# Mutating a minibinder against an Acidithiobacillus EAL domain-containing protein

Target sequence: LDDVGSAYSSLLRIKDLPIDEIKLDQSFIRSLEQRPQDLHFVGTIQDLAAGMGVDLVVEGVETEDILDAIIVTGAQFLQGYAIAKPMPLSELQAFLQRPPCHGRPHPTSLLGFYAKQIAAHNALKKAILHTPHLIDYVAVADATICPGHNHIRRLGIGDHKRLERLHQEYHRSIAAMGERSISSPNNGDWSDVDSAENAFEQAIIGAYWYKKMEDGNPACEAEKPT

Starting minibinder: RVRARLEFIRDVLDRLGSDNPGMRGFKEIVELFLEEVDDDEEFEDLIFALMELLKYFIRNGEGRDDISLEIRNKPPSSS

Modelled complex:
């Protein structure tokens, strides 16, 4: 059994909870494109649902960007595509005819990339808190081997170098925190990591808003003849 | 120590005073765990998730009526 990856399964030793599922309402999900920071909430609720052994059902998935972000958060059951009942994610992807890409193309959007960073940060923070001795901090410190490095380069942002710098600063900060946690496992000061993560997240959000403005500019598309 | 941390989270949520549907759902989850969890159990992953959720509500939760958490109870004890 996977003891580290099954830390949430150890919560199944809690007495039977009277809960079958947690559901996120469509009004919240529809607002994610306007308030991408709310993906912190989605990611945290998914982590909580997994730890409780209950399903997270997400309603109102109506755009590809939201679908990409929700897939990245790990939600297993989705509603909102005129579907009478929740379905497993694998069935939903087949239903939507999403291509099975060689590179496993998630995230495919800036919103999905933002969700990915949130999830990856939380996962790494948990790993440092639980098993700091098992982590290769030389590798963690090097952002260029993180899958996010390639995602930044593919985002099409004019100044991707700022995102790359902030990404590297994040990796250095969390690696340093992890190394300190080996000798002092628990009450370390995470403020440097929190600041670096926030700066990186704000830069991703900025790129998301810039791209959203470009996509909504009709002048760029009015030049095309039919 | 799990119970004390759950009680801390509950007390902070009560002081925030927000009454939106997301906050109510979060309070319900915390109360459920206070009823079910013994102090001598190790639930560090649960506490981590609850603390991150608390941080979210501290930073973003006031005045949010568009957050809704619904908890579906298991059906077998339904009357």
């Amino acid at each position: 059994l996977d003891d580290v990856g099954s830390a949430y399964s150890s919560l199944l030793r809690i007495k039977d909870l009277p809960i079958d599922e947690i559901k996120l309402d469509q009004s919240f999900i529809r607002s994610l494109e306007q308030r991408p920071q709310d993906l912190h909430f989605v990611g945290t609720i998914q982590d909580l649902a997994a730890g409780m052994g209950v399903d997270l059902v997400v309603e109102g998935v109506e755009t590809e960007d939201i679908l990409d972000a929700i897939i990245v958060t790990g939600a297993q059951f989705l509603q909102g595509y005129a579907i009478a009942k929740p379905m497993p994610l694998s069935e939903l992807q087949a239903f939507l005819q999403r291509p099975p890409c060689h590179g496993r193309p998630h995230p495919t959007s800036l919103l999905g990339f933002y969700a990915k960073q949130i999830a990856a940060h939380n996962a790494l923070k948990k790993a440092i808190l639980h098993t700091p001795h098992l982590i290769d901090y030389v590798a963690v410190a090097d952002a260029t081997i993180c899958p996010g490095h390639n995602h930044i380069r593919r985002l099409g942002i004019g100044d991707h170098k700022r995102l790359e710098r902030l990404h590297q600063e994040y990796h250095r900060s969390i690696a340093a925190m992890g190394e300190r946690s080996i000798s002092s496992p628990n009450n370390g000061d995470w403020s440097d990591v929190d600041s670096a993560e926030n700066a990186f997240e704000q830069a991703i959000i900025g790129a998301y808003w810039y791209k959203k403005m470009e996509d909504g500019n009709p002048a760029c598309e009015a030049e095309k003849p039919t | 120590r799990v119970r004390a941390r759950l009680e801390f989270i509950r007390d902070v949520l009560d002081r925030l005073g927000s009454d939106n549907p997301g906050m109510r759902g979060f309070k319900e989850i915390v109360e459920l765990f206070l009823e079910e969890v013994d102090d001598d159990e190790e639930f560090e992953d649960l506490i981590f998730a609850l603390m991150e959720l608390l941080k979210y509500f501290i930073r973003n939760g006031e005045g949010r009526d568009d957050i809704s958490l619904e908890i579906r109870n298991k059906p077998p004890s339904s009357s």

Every structure and effect described here comes from computation, and none has been measured.

## Trial 1: Phe48Ile/Leu53Tyr/Lys55Leu

What do three mutations in the binder's third helix do?

Prediction: The variant underperforms in silico, so the starting design remains the incumbent, the best so far. In that design, Phe48 rests against the target's Lys125, Lys126 and Leu129, and Leu53 against its Phe41, Thr44 and Ile45. Binder Lys55 lies near the like-charged target Lys125. The variant cannot be placed confidently, so disturbed packing may outweigh any relief from repulsion.

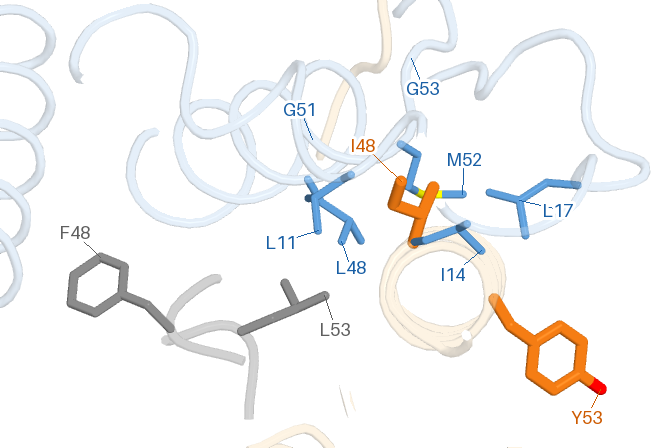
Leu53Tyr and Phe48Ile laid onto the earlier pose, with target Leu17, Leu48 and Met52; old side chains are gray, new ones orange and target residues blue. These views use one predicted model apiece and draw its polar contacts as dashes; the text counts only contacts that most of the models share.

## Trial 2: Phe33Tyr/Arg64Lys/Arg72Tyr

How does the binder fare with mutations in its second helix, a loop and its strand?

Prediction: Binding is modelled as weaker. The incumbent's Phe33 touches target Leu17 and Met52, its Arg64 forms a salt bridge with target Asp38, and its Arg72 pairs backbones with target Asp20 and Glu21. No reliable pose emerges for the variant, and no single mutation can be blamed.

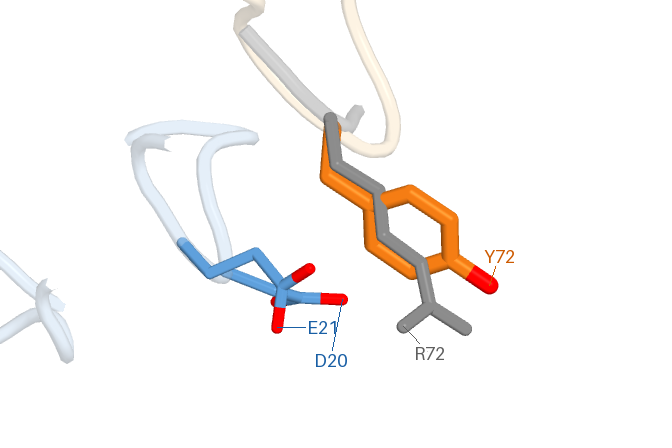
Arg72Tyr beside target Asp20 and Glu21.

## Trial 3: Phe57Leu/Arg72Lys

What follows from a smaller hydrophobic residue in the third helix and a different base in the strand?

Prediction: Computed binding is about the same, and the incumbent stays. Leu57 packs against target Phe41 as Phe57 does. Lys72 keeps the backbone hydrogen bonds to target Asp20 and Glu21, which need no particular side chain. The loss of binder Ser68's contact with target Asp25 has no evident net cost.

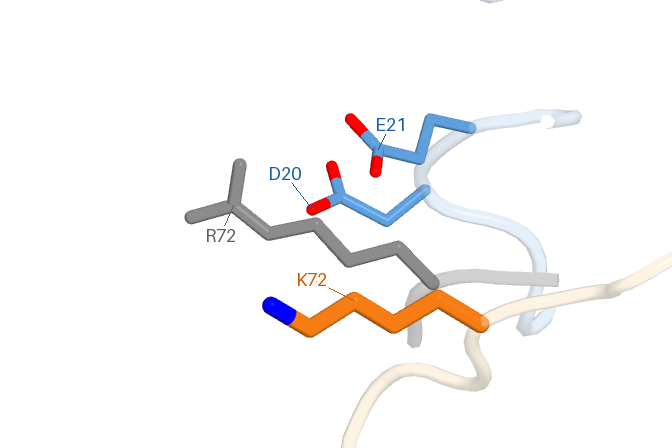
Arg72Lys with target Asp20 and Glu21.

## Trial 4: Phe48Asp

What if an acid replaces the binder's ring beside target Lys125 and Lys126?

Prediction: The effect is negative in silico, with no dependable pose. Aspartate might seem a natural partner for lysines, but Phe48 packs against these residues and target Leu129. Lysine has a long hydrocarbon stem, and a short, charged side chain probably cannot replace that nonpolar contact.

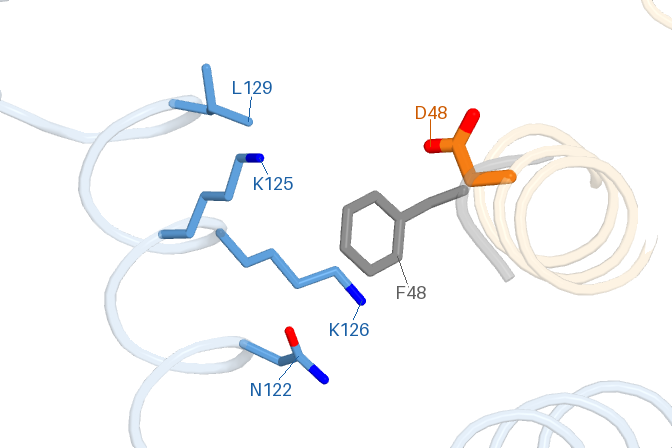
Phe48Asp near target Lys125, Lys126 and Leu129.

## Trial 5: Phe48His/Leu53Trp

How do two different rings in the third helix compare with the incumbent?

Prediction: They underperform in silico, and the binder's placement becomes uncertain. Histidine is smaller and more polar than the Phe48 that covers target Leu129. Tryptophan is much bulkier than the Leu53 nestled among target Phe41, Thr44 and Ile45. Either mismatch could be responsible.

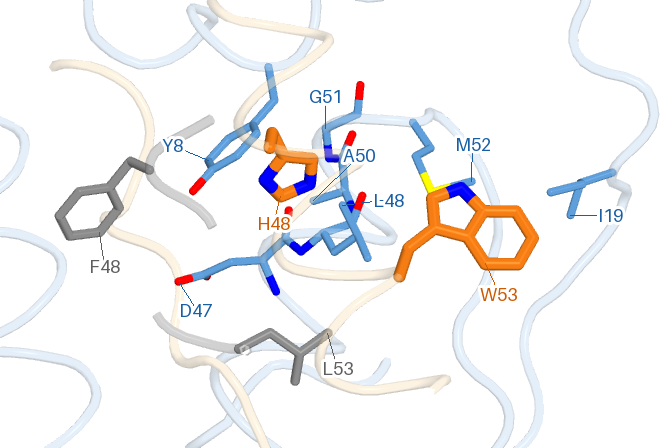
Leu53Trp and Phe48His laid onto the earlier pose, with target Asp47, Leu48 and Met52.

## Trial 6: Phe43Arg/Asp66Glu/Ile67Val

What comes of a new charge in the third helix and two conservative loop mutations?

Prediction: Predicted binding is weaker, and the complex is not modelled with confidence. Binder Phe43 lies on target Leu11 and Ile14, a greasy surface that probably suits arginine poorly. Shortening Ile67 could also loosen its hold on target Phe28 and Phe41, whereas Asp66 only grazes the target. Their separate effects are unknown.

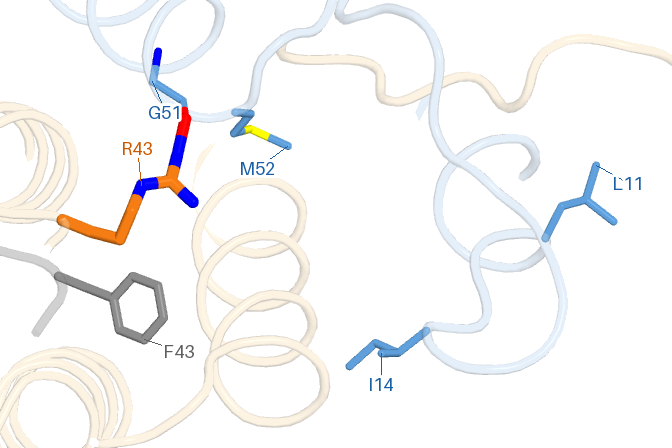
Phe43Arg near target Leu11 and Ile14.

## Trial 7: Phe33Ile/Arg64Gln/Glu70Phe

What happens when two charged binder residues become neutral and Phe33 becomes isoleucine?

Prediction: The computed effect is negative. The mutations remove the charges behind two salt bridges, from Arg64 to target Asp38 and from Glu70 to target Lys23, and alter the contact with target Leu17 and Met52. With no credible pose to inspect, the cause stays open.

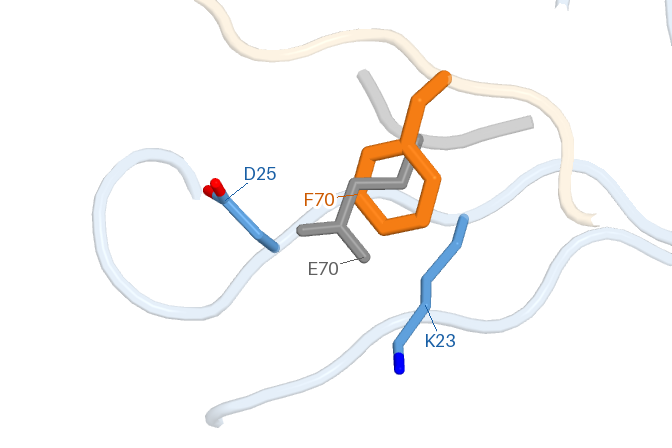
Glu70Phe beside target Lys23 and Asp25.

## Trial 8: Glu70Asp/Asn73Leu

How does the strand respond to a shorter acid and a leucine?

Prediction: The pair outperforms in silico and becomes the incumbent. Asn73 hardly reaches the target, whereas Leu73 packs on target Ile19, and neighboring Arg72 gains a salt bridge to target Asp20. Asp70 keeps its backbone bond with target Lys23 but loses the salt bridge and sits near the like-charged target Asp25. Binder Asp45 also loses a hydrogen bond to target His130. The new contacts may outweigh these costs, though neither mutation is tested alone.

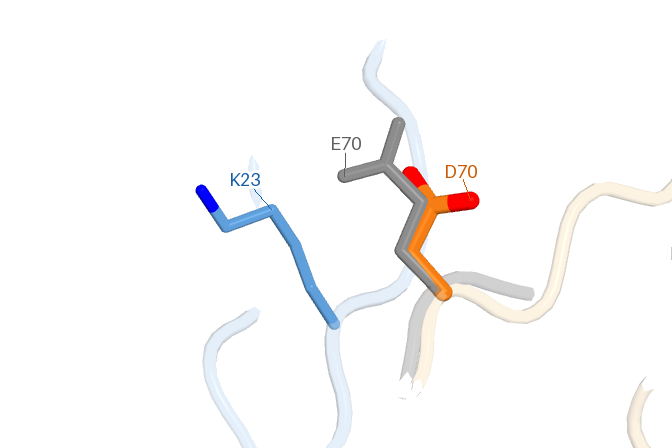
Glu70Asp with target Lys23.

## Trial 9: Phe48Leu/Glu52Tyr/Asp66Glu

What is the result of two third-helix mutations combined with a longer loop acid?

Prediction: Modelled binding is much weaker, and no trustworthy pose is found. Leu48 removes the ring that meets target Lys125, Lys126 and Leu129, while Tyr52 adds bulk where glutamate just skims the target. Binder Asp66 now forms a salt bridge with target Arg35, which extra length might disturb. Any of the three could contribute.

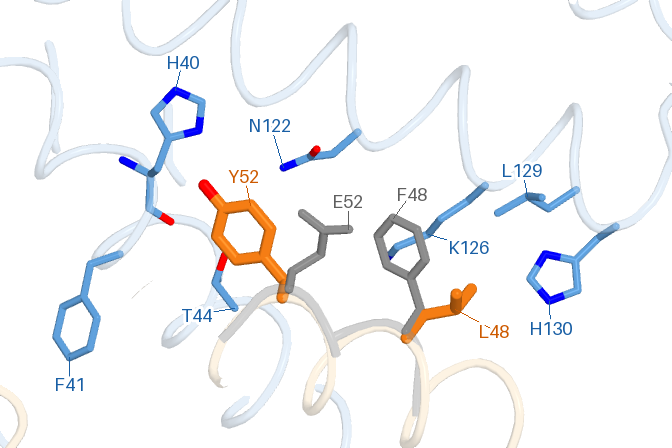
Glu52Tyr and Phe48Leu laid onto the earlier pose, with target Thr44, Lys126 and Leu129.

## Trial 10: Ile71His

What does histidine do in the middle of the binder's strand?

Prediction: It underperforms in silico, leaving the binding mode unresolved. Ile71 packs against target Ile19, and its branched side chain is well suited to a strand. A polar ring probably fits this hydrophobic spot less well.

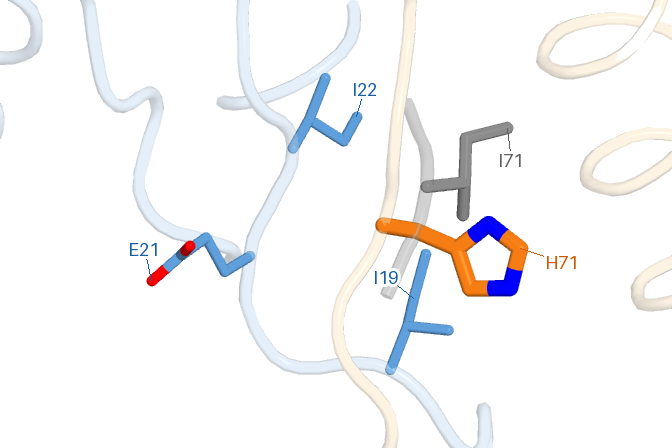
Ile71His among target Ile19, Glu21 and Ile22.

## Trial 11: Phe33Val

What if a small branched residue replaces the second helix's phenylalanine?

Prediction: The predicted effect is positive, and Val33 is carried forward. It keeps the contact with target Leu17 and gives up target Met52, which binder Ile29 now reaches. Binder Leu69 also trades target Ile22 for Phe41. The smaller side chain may let its neighbors settle more favorably. Isoleucine here in trial 7 came with two other mutations, so that result need not conflict.

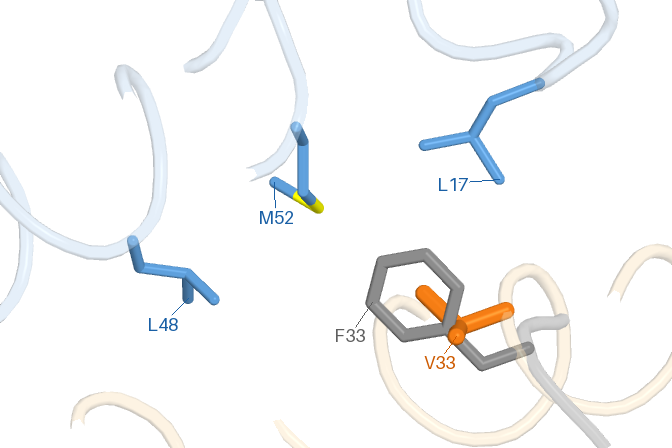
Phe33Val with target Leu17, Leu48 and Met52.

## Trial 12: Leu32Phe/Lys74Met

How do a larger second-helix residue and an uncharged one after the strand affect the interface?

Prediction: The variant underperforms by a wide margin in silico and has no convincing pose. The incumbent's Leu32 touches target Ile19. Its Lys74 hydrogen-bonds to the backbone of target Lys15 and Leu17 and lies along Pro18 to Asp20. Methionine lacks lysine's hydrogen-bonding amine, and phenylalanine may crowd the same target loop.

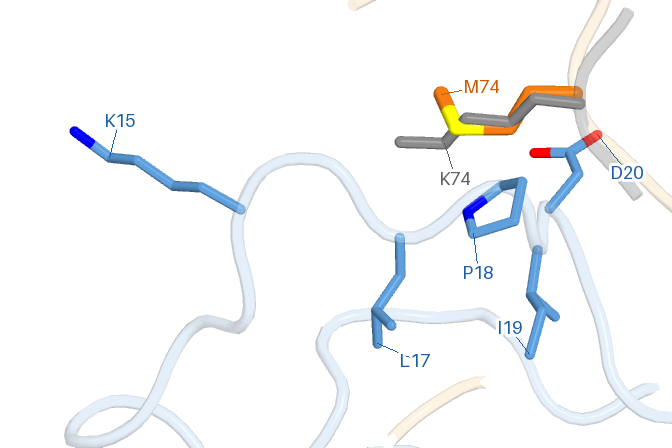
Lys74Met beside target Lys15, Leu17, Pro18, Ile19 and Asp20.

## Trial 13: Arg64Glu

What does reversing the charge at binder position 64 do?

Prediction: Computed binding is far weaker, and the pose becomes unreliable. Arg64 lies near the like-charged target Arg35 but forms a salt bridge with target Asp38. Glutamate could in principle pair with that arginine, yet it would repel the aspartate. The result suggests that the existing bridge matters more.

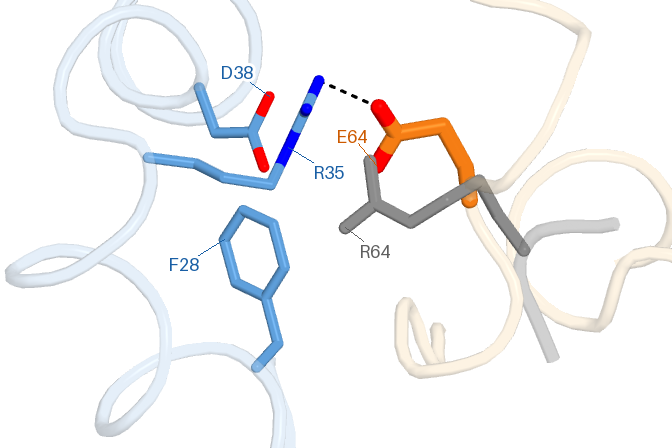
Arg64Glu near target Phe28, Arg35 and Asp38.

## Trial 14: Tyr56Trp

How does a larger aromatic residue fare late in the third helix?

Prediction: Predicted binding is stronger, giving a new incumbent. Tyr56 hydrogen-bonds to target Asp38 and packs on target Phe41. Trp56 gives up the bond but covers both His40 and Phe41 of the target, and binder Leu46 gains contact with target Ile14. Broader packing appears to be worth more than that hydrogen bond.

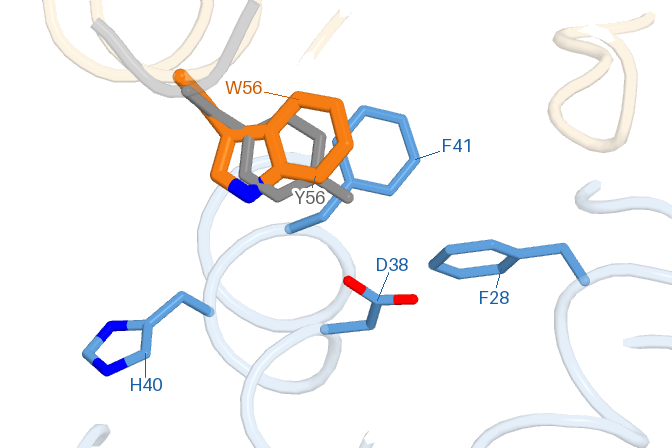
Tyr56Trp with target Asp38, His40 and Phe41.

## Trial 15: Leu32Ala

What happens when binder Leu32 is trimmed to a methyl group?

Prediction: The modelled effect is negative, so leucine stays. Both residues touch target Ile19, so the contacts alone do not explain the drop. Alanine may simply bury less nonpolar surface.

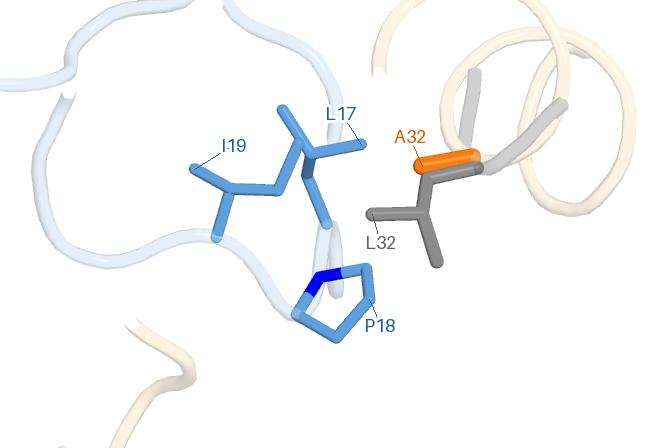
Leu32Ala beside target Leu17, Pro18 and Ile19.

## Trial 16: Leu46Ile/Phe48Tyr/Ile58Lys

What do an isomer swap, an added hydroxyl and a new lysine do in the third helix?

Prediction: Together they outperform the incumbent in silico, and all are kept. Binder position 46 moves from target Ile14 to Gly51 and Met52. Tyr48 stays on target Leu129 but leaves Lys126, which gains a salt bridge with binder Asp45. Neither residue at position 58 touches the target consistently.

Elsewhere, binder Leu32 gains target Pro18 and binder Ile71 gains target Ile22. The binder's Glu36, Phe43 and Leu73 lose their contacts with the target's Asp16, Ile14 and Ile19, respectively. The benefit seems to reflect broad repacking and cannot be assigned to one mutation.

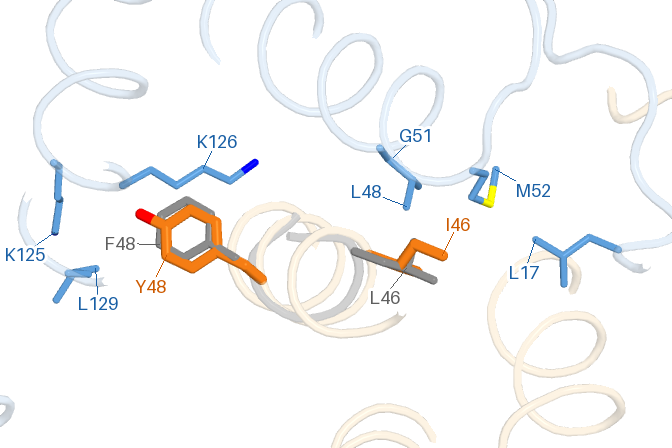
Leu46Ile and Phe48Tyr with target Gly51, Met52, Lys126 and Leu129.

## What does this target want from a binder?

The best design carries Phe33Val/Leu46Ile/Phe48Tyr/Tyr56Trp/Ile58Lys/Glu70Asp/Asn73Leu. It has a confidently modelled interface and far stronger predicted binding than the start.

Final sequence: RVRARLEFIRDVLDRLGSDNPGMRGFKEIVELVLEEVDDDEEFEDIIYALMELLKWFKRNGEGRDDISLDIRLKPPSSS

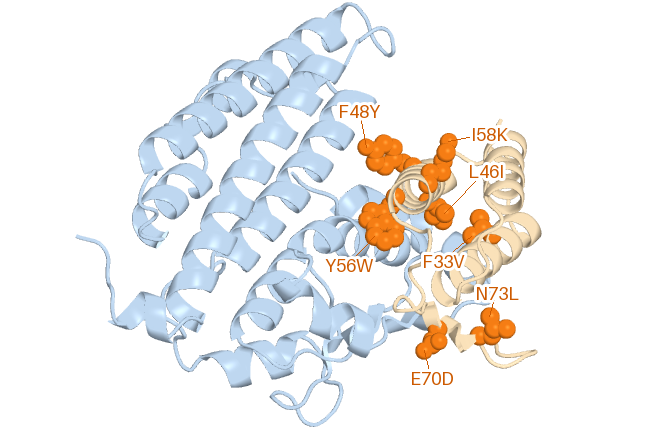
The final complex, with the target pale blue, the binder pale orange and side chains that differ from the start as orange spheres.

The predictions favor hydrophobic cover for the target helix running through Phe41, Ile45, Leu48 and Met52. The binder supplies it with Ile29, Ile46, Ala49, Leu50, Leu53, Trp56 and Phe57, helped by Ile67 and Leu69. Size preferences are local: tryptophan beats tyrosine at binder position 56, valine beats phenylalanine at 33, and leucine beats alanine at 32. At 48, facing target Leu129, phenylalanine or tyrosine appears preferable, although only aspartate is tested alone.

They also favor a binder strand that pairs backbones with target Asp20 to Lys23, with a hydrophobic Ile71 against target Ile19 and Ile22. Just beyond it, binder Lys74 hydrogen-bonds to the target backbone. Salt bridges complete the modelled interface, joining binder Arg64 to target Asp38, binder Asp66 to target Arg35, binder Asp45 to target Lys126, and binder Arg72 to target Asp20 and Glu21.

The clearest things to avoid, by these predictions, are an acid at binder position 48 or 64, histidine at 71 and alanine at 32. Bulky rings at 53 and methionine at 74 are also suspect, but they appear only alongside other mutations.